The target here is a thioredoxin family protein from Actinomycetota, possibly one domain of a longer chain. Proteins of this family share a compact fold in which helices pack around a central sheet.

Target sequence: MRVELPYFDGCPNWQLADQRPRDALIQAGRDDVRVEHRRVTTPEQAQAAGFRGSPTVLVDGRDPFADQDAPVGLSCRVFRTEAGLAGAPTVEQLFRVLS

The binder is a nanobody, a single antibody domain of 120 residues, numbered here straight along the chain rather than by an antibody scheme.

Starting binder: QVQLQESGGGLVQAGGSLRLSCAASGRTADIDMMAWFRQTPGKEREFVAAIELPDGETLYADSVKGRLTISRGNAKNTVSLQMNVLKPDDTAVYYCAAIHRRGSQWYEYWGQGTQVTVSS

Predicted complex (target, then binder):
């Protein structure tokens, strides 16, 4: 399993996208999985990475939180959670896609 | 492109009240929801409240229920956050966000923030 975290540092929550996937991997017993970070700063980089907004979590090259018609681009995402709105998926949401 | 301008922050005594406002301008036709978040130094931005613009339905974080009220403002594409019985723990930069939904994906634009300081 390969986990990638492309991010755009112009959005406010890019730091959270690092901590939560690591926590989810620990809970899943997958400390063998490395998390790769990539900064995305241009539309060309976004196209090449399949980047559909910040933050993005790719599991084996696919974004499990995106619809297939979601636009590629340098936008800021918000996620619906049980506790309201958040700037990144929760550890629970990530556990479900990483385990 | 959407621009957001917050106002109404300031210094207030514990137990006091403040009313924050946020005005959206630019390409506002597709805004589905407006929200307030807050952030203290060294912590992540915390959800406070949101309002759906078409129907006025509201959503609150548990930590602010009963004290903070989001509502649509008098001017087009304006929302307010009425903050009552303020506590020192409410000290933060308050950010307005405009949210566009497309399917299951939600996208946001952010304002610059307004400082609220609650002194004991």
């Amino acid at each position: 399993m390969r986990v990638e975290l492309p991010y755009f540092d112009g959005c406010p929550n890019w730091q959270l996208a690092d901590q939560r996937p690591r926590d989810a991997l620990i809970q899943a017993g997958r400390d063998d999985v490395r998390v790769e970070h990539r900064r995305v700063t241009t539309p060309e980089q976004a196209q090449a990475a399949g980047f559909r907004g910040s933050p993005t979590v790719l599991v084996d090259g696919r974004d499990p939180f995106a619809d297939q018609d979601a636009p590629v681009g340098l936008s800021c995402r918000v996620f619906r959670t049980e506790a309201g709105l958040a700037g990144a998926p929760t550890v629970e949401q990530l556990f479900r896609v990483l385990s | 492109q959407v621009q957001l301008q917050e106002s109404g922050g300031g210094l207030v005594q514990a137990g006091g009240s403040l009313r924050l406002s946020c005005a959206a301008s630019g390409r506002t036709a597709d805004i589905d929801m407006m929200a307030w978040f807050r952030q203290t130094p060294g912590k992540e931005r915390e959800f406070v409240a949101a309002i759906e613009l078409p129907d006025g339905e509201t959503l609150y974080a548990d930590s602010v229920k009963g004290r903070l009220t989001i509502s649509r403002g008098n001017a087009k594409n304006t929302v307010s956050l009425q903050m009552n019985v303020l506590k020192p723990d409410d000290t933060a930069v308050y950010y307005c966000a405009a949210i566009h939904r497309r399917g299951s994906q939600w996208y946001e634009y952010w304002g610059q923030g307004t400082q609220v300081t609650v002194s004991s």

The site on the target combines a short strand, Cys76 to Val78, with the loops around it: Pro64 to Asp67, Ala70 and Pro71, and Phe79 to Leu85. Leu16 and Arg20 on a helix, with Pro12 nearby, form a further patch. The binder's third loop (CDR3) runs along the strand, where Trp106 and Glu108 make backbone-to-backbone hydrogen bonds with the target's Val78 and Cys76. Framework residues cover the edges: Phe37 and Phe47 rest on Leu85, Glu44 pairs with Arg20, and Arg45 and Trp110 sit against Pro12.

All the structures are computed, and so is every effect on binding, judged from how a structure prediction model rated the interface; nothing has been measured. Each mutant is compared with the parent, the best design so far.

The first mutant carries Trp106 to Met, in the middle of CDR3. The substitution is predicted to boost affinity for the target, and it becomes the new parent. Trp106 lies over the target's Val78, Arg80 and Leu85. Met106 keeps the backbone pairing with Val78 and the contact with Arg80, but exchanges Leu85 for Phe79. A slimmer, more flexible side chain probably suits this greasy strip better than a broad indole.

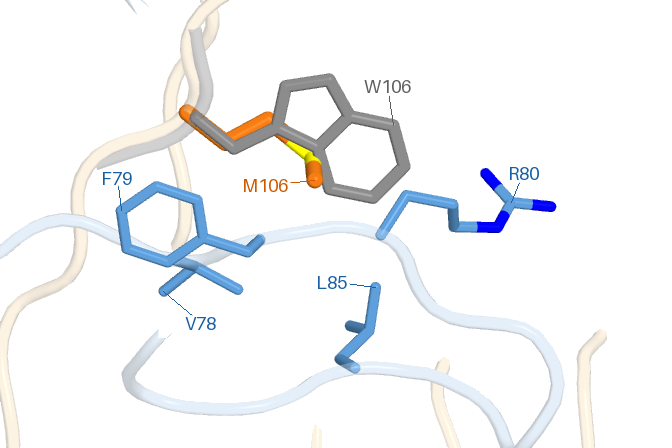
Trp106 to Met in close-up, with the old side chain in gray, the new one in orange, and the target's Val78, Phe79, Arg80 and Leu85 in blue. Throughout, dashed lines are the polar contacts of just the one model drawn; the text counts only contacts that most of the models share.

Next come two neighbouring CDR3 substitutions, Ser104 to Arg and Gln105 to Val. The predicted consequence is strengthened binding, and both are carried forward. Ser104 hydrogen-bonds to the target's Asp67 through both backbone and side chain. Arg104 keeps the backbone bond, adds a salt bridge to Asp67, and reaches the backbone of Pro64 and Ala66. Val105 gives up Gln105's hydrogen bond to the Asp67 backbone and rests on Ala66 and Arg77. Pairing a positive charge with Asp67 is a likely help, but the two effects can't be separated here.

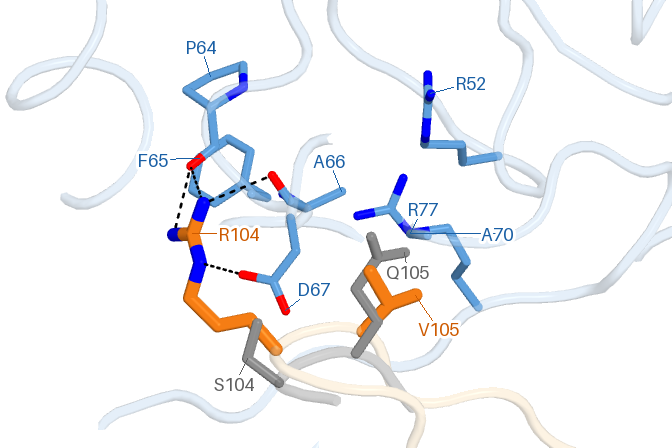
Ser104 to Arg and Gln105 to Val, with the target's Arg52, Pro64, Phe65, Ala66, Asp67, Ala70 and Arg77.

The following mutant changes Tyr107 to Phe, removing a single hydroxyl. When this is introduced into the parent, predicted binding declines sharply, so the parent stands. Tyr107 touches the target's Pro71, Ser75 and Arg77 and hydrogen-bonds to the backbone of Arg52. Phenylalanine cannot make that bond, but the model doesn't place Phe107 with any confidence, so the contacts can't really explain so large a drop.

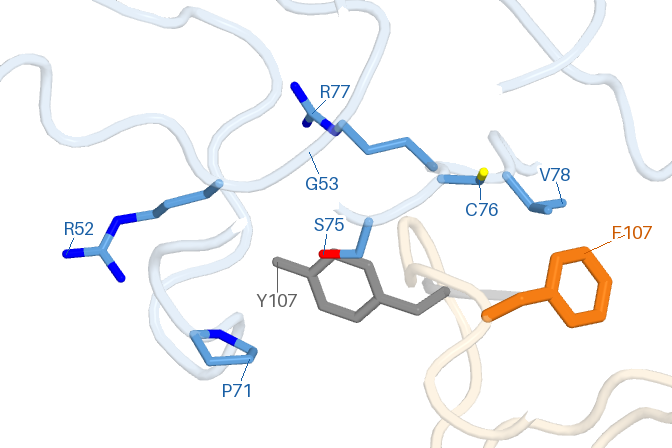
Tyr107 to Phe, with the target's Arg52, Gly53, Pro71, Ser75, Cys76, Arg77 and Val78.

Arg102 to Thr comes next, near the outer end of CDR3. The Thr102 form of the binder is predicted to grip the target about as tightly, and it isn't adopted. Arg102 rests on the target's Pro71, and so does Thr102. The arginine's charge has no partner on the target here, which may be why losing it matters little.

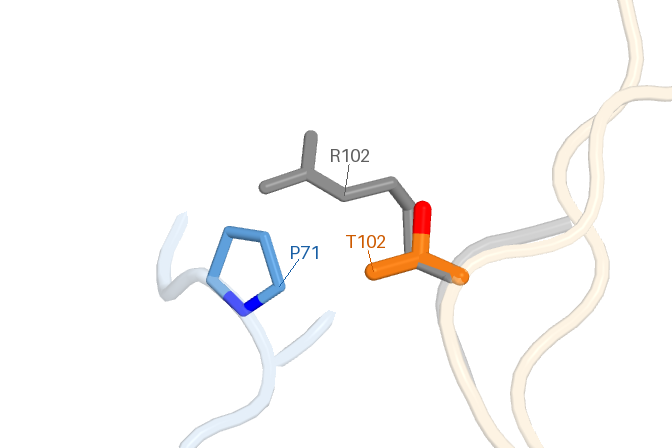
Arg102 to Thr, with the target's Pro71.

Another mutant replaces Glu108 with Ala, beside the target's strand. In the event of this substitution, affinity will probably increase, and Ala108 joins the parent. Glu108 lies against Cys76, Arg77 and Val78; Ala108 drops those side-chain contacts but keeps the backbone bond to Cys76. Elsewhere, Glu44 regains a salt bridge with the target's Arg20 that had lapsed, and Trp110 reaches Cys76. A small, uncharged residue probably sits more easily beside Cys76 and Val78 than an acid does.

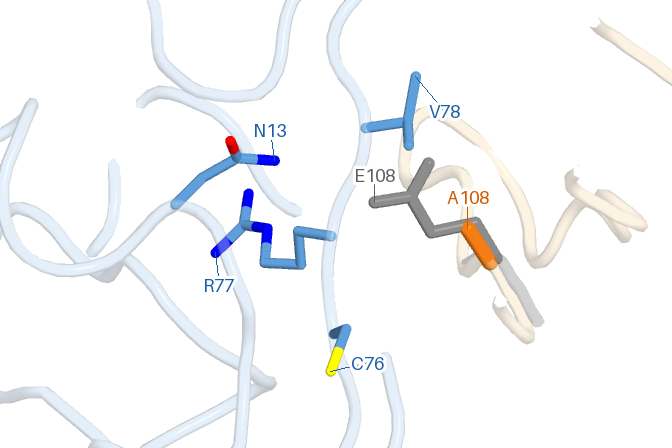
Glu108 to Ala, with the target's Asn13, Cys76, Arg77 and Val78.

Arg102 to Thr is now tried again, in the Ala108 parent. It is predicted to spare affinity for the target, and the parent keeps Arg102. Both side chains again lie on the target's Pro71. Tyr107 loses a hydrogen bond to the Pro71 backbone, with little apparent cost. The contact with Pro71 seems not to need a charge.

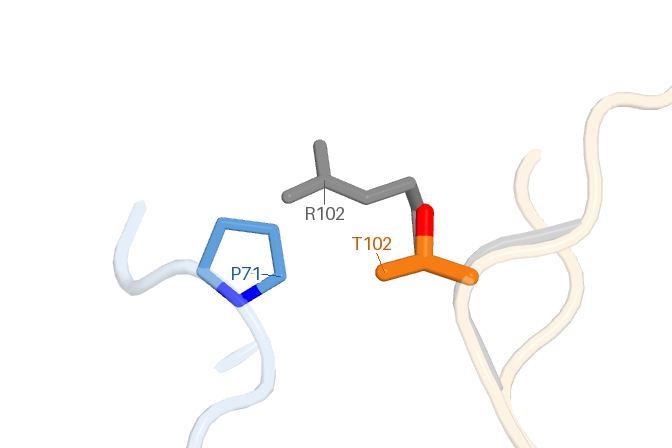
Arg102 to Thr in the Ala108 parent, with the target's Pro71.

Three CDR3 substitutions arrive together: Ile99 to Met, Arg104 to Ser and Ala108 to Gly. The predicted consequence is much weaker binding, and none is kept. Met99 makes firmer contact with the target's Val78 and Leu85 than Ile99 did, and Gly108 retains the backbone bond to Cys76. Ser104, however, loses the salt bridge to Asp67 and bonds only to the backbone of Phe65. That lost charge pairing is a plausible contributor, though the trio can't be untangled.

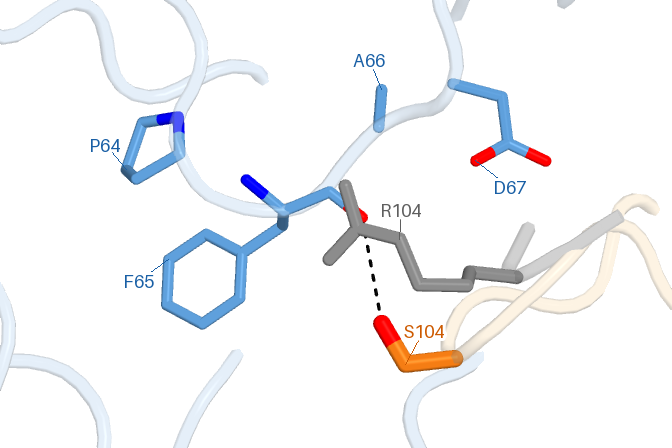
Arg104 to Ser, with the target's Pro64, Phe65, Ala66 and Asp67.

The next mutant takes Ala108 to Leu. When it is introduced into the parent, predicted binding declines, and Ala108 stays. Leu108 keeps the backbone bond to the target's Cys76 and even adds contact with Val78. The extra contact doesn't pay, perhaps because the larger side chain is too bulky so close to the strand.

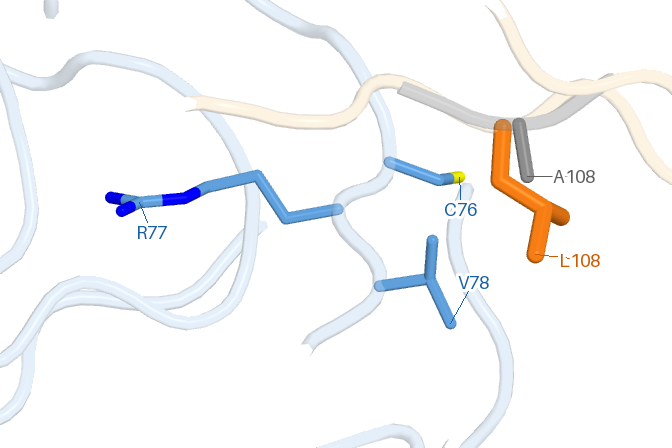
Ala108 to Leu, with the target's Cys76, Arg77 and Val78.

Leu59 to Ile, in CDR2, is then paired with Ala108 to Gly. This form of the binder is predicted to grip the target less tightly, and the parent is unchanged. Leu59 rests on the target's Gly84, while Ile59 makes only marginal contact with Gly84 and Arg80. Gly108 keeps its bond to Cys76. Glycine's extra backbone freedom may cost something, but neither change can be blamed on its own.

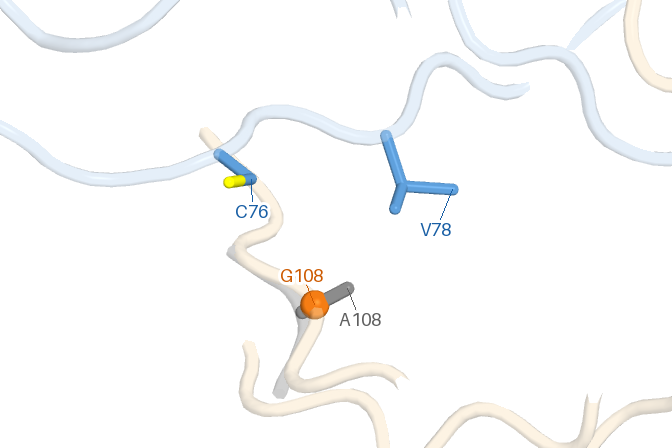
Ala108 to Gly, with the target's Cys76 and Val78.

Another triple combines Asp55 to Thr in CDR2 with Arg102 to Thr and Tyr107 to Phe. In the event of these three, affinity will probably stay put, and the parent is retained. Residue 55 has no steady contact before or after, and Thr102 still meets the target's Pro71. Phe107 loses the hydrogen bonds to the backbone of Arg52 and Pro71 but still covers Pro71, Ser75 and Arg77. The surviving aromatic contact may offset the lost bonds in this setting.

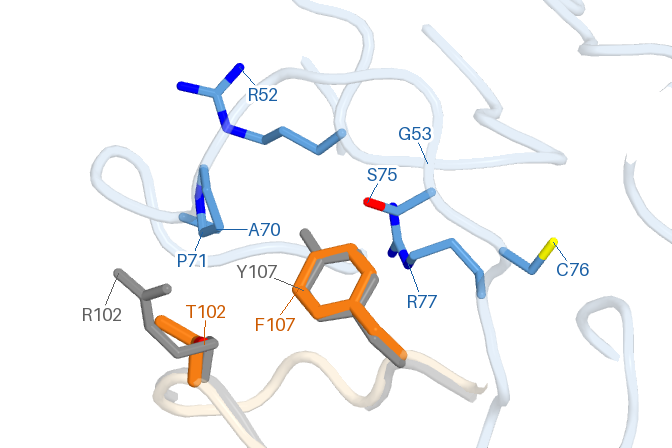
Tyr107 to Phe and Arg102 to Thr, with the target's Arg52, Gly53, Ala70, Pro71, Ser75, Cys76 and Arg77.

Tyr107 to Phe returns, now with Leu59 to Asp and His100 to Arg. The combination is predicted to boost affinity for the target, and all three changes enter the parent. Asp59 gives up the contact with Gly84 for a marginal position near Gly84 and Arg80, and residue 100 has no steady contact either way. Phe107 again covers Pro71, Ser75 and Arg77, while Met106 gains Leu85 and Ala108 gains Val78. An acid near the target's Arg80 is favorable in principle, but the gain belongs to the set.

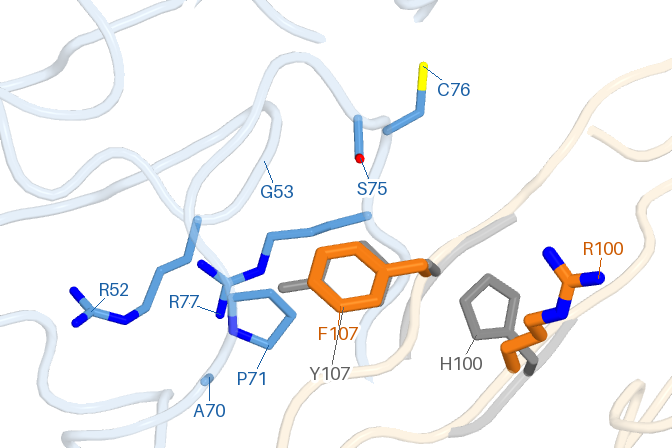
Tyr107 to Phe and His100 to Arg, with the target's Arg52, Gly53, Ala70, Pro71, Ser75, Cys76 and Arg77.

The next pair is Asp59 to Thr and Gly103 to Leu. The predicted consequence is weakened binding, and neither is adopted. Thr59 has no steady contact with the target. Leu103 gains contact with Asp67, Asp69 and Ala70, while Arg104 loses its bond to the Pro64 backbone. A greasy side chain beside two acids is a doubtful match, though losing Asp59's charge could matter too.

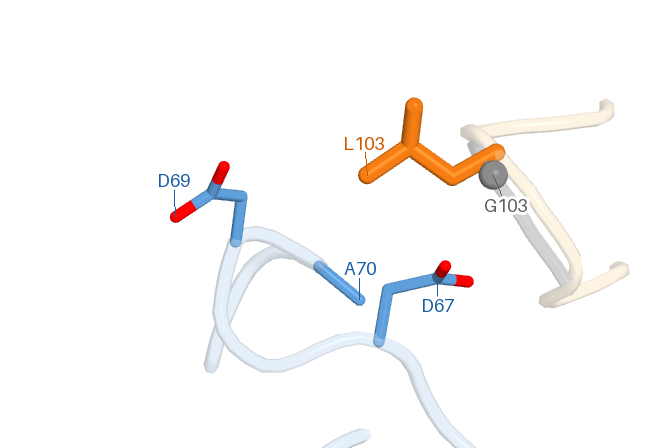
Gly103 to Leu, with the target's Asp67, Asp69 and Ala70.

Two central positions change next: Val105 to Asp and Met106 to Phe. When both are introduced into the parent, predicted binding falls heavily, and the parent stands. Val105 touches the target's Ala66, Ala70 and Arg77; Asp105 instead bonds to the Asp67 backbone, with its charge close to Asp67's own. Phe106 keeps the backbone pairing with Val78 but loses Phe79, Arg80 and Leu85. Repulsion between the two acids probably contributes, in a share that can't be fixed.

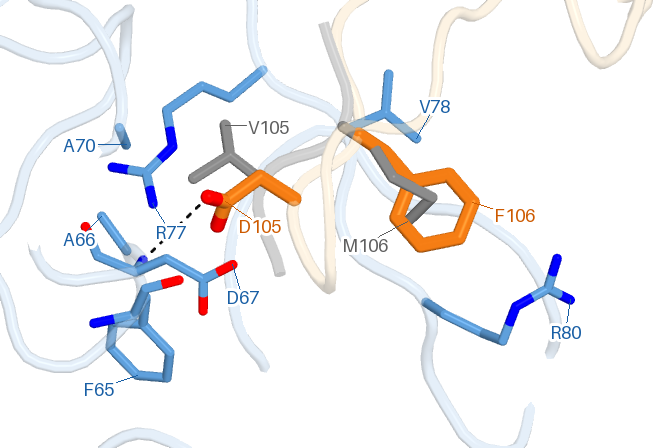
Met106 to Phe and Val105 to Asp, with the target's Phe65, Ala66, Asp67, Ala70, Arg77, Val78 and Arg80.

Arg102 to Tyr, Arg104 to Ser and Val105 to Leu follow as a group. This form is predicted to grip the target less tightly, and the parent is kept. Tyr102 adds Ala70 to the contact with Pro71. Ser104 still hydrogen-bonds to Asp67 but has no charge to offer it, and Leu105 loses Arg77. The missing salt bridge is again a reasonable suspect, not a proven one.

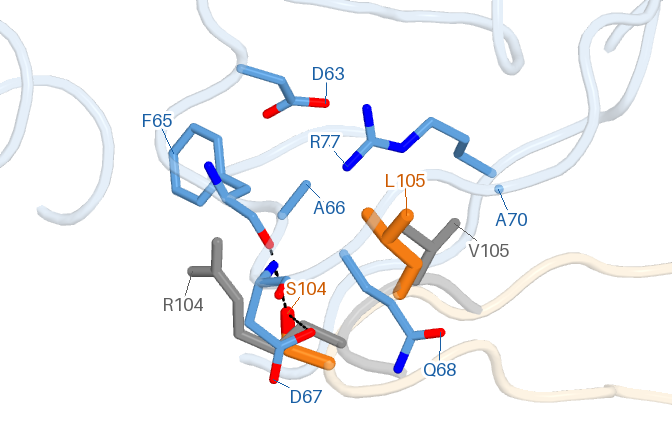
Arg104 to Ser and Val105 to Leu, with the target's Asp63, Phe65, Ala66, Asp67, Gln68, Ala70 and Arg77.

Ile99 to Val is then joined with Phe107 to Trp. In the event of both, affinity will probably hold steady, and the parent doesn't change. Val99 stays on the target's Val78. Trp107 keeps Phe107's contacts, adds Cys76 and bonds to the Arg52 backbone, while Met106 lets go of Leu85. These gains and losses may roughly cancel.

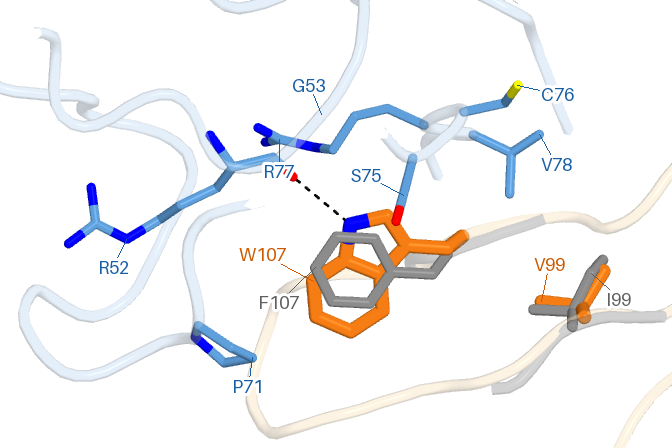
Phe107 to Trp and Ile99 to Val, with the target's Arg52, Gly53, Pro71, Ser75, Cys76, Arg77 and Val78.

The last mutant tests Val105 to Leu alone. It is predicted to compromise affinity for the target, so Val105 remains. Leu105 still touches Ala66 and Ala70 but loses Arg77. Nearby, Phe107 leaves Pro71 and Ala108 leaves Val78, while Asp59 gains a salt bridge with the target's Arg80. Leucine's extra length is probably a poor fit here, and the new salt bridge doesn't make up for it.

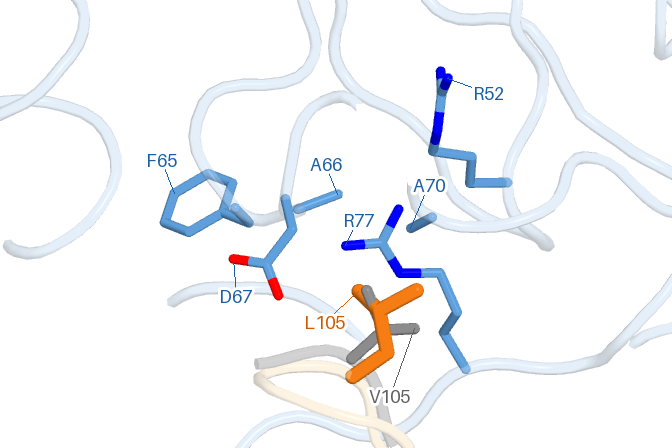
Val105 to Leu, with the target's Arg52, Phe65, Ala66, Asp67, Ala70 and Arg77.

The overall best is therefore the parent that carries Asp59, Arg100, Arg104, Val105, Met106, Phe107 and Ala108, and it is predicted to bind far better than the starting binder.

Final binder: QVQLQESGGGLVQAGGSLRLSCAASGRTADIDMMAWFRQTPGKEREFVAAIELPDGETDYADSVKGRLTISRGNAKNTVSLQMNVLKPDDTAVYYCAAIRRRGRVMFAYWGQGTQVTVSS

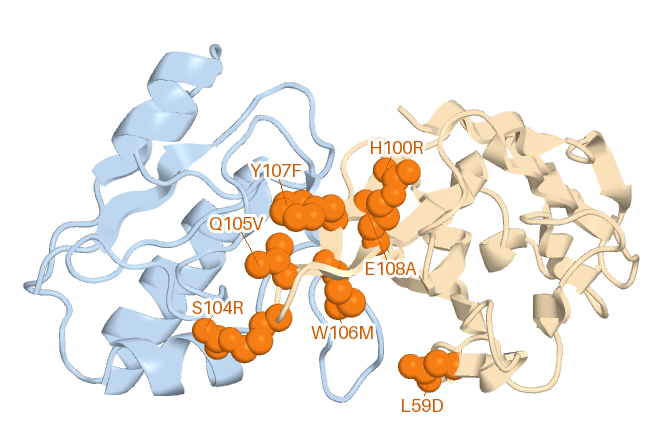
The whole final complex, with the target in pale blue, the binder in pale orange, and the side chains that differ from the start as orange spheres.

What do the predictions favor against this target? Mostly, a CDR3 that keeps its backbone pairing with Cys76 and Val78 and carries well-matched side chains. Position 108 wants to be small and uncharged: alanine beats both glutamate and leucine in single swaps, and glycine appears only in losing combinations. Position 106 favors flexible, greasy methionine over tryptophan; phenylalanine failed only alongside another change. Position 105 suits compact valine, with leucine worse on its own. An acid there sits badly near Asp67.

Position 104 looks best as arginine, which can pair with Asp67, although it was always tested in company. Position 107 keeps an aromatic ring over Pro71, Ser75 and Arg77, but its verdict depends on context: phenylalanine alone did badly in an early parent, yet was accepted in later combinations. Position 102 is forgiving, since threonine does about as well as arginine against Pro71. Asp59 and Arg100 arrived in a winning set, so their own value is unsettled.

At the edges, the framework contacts with Leu85, Arg20 and Pro12 were never tested, and keeping them is the cautious choice. The main things to avoid are bulk or an acid at 108, negative charge near Asp67, and the assumption that more contact always means better predicted binding.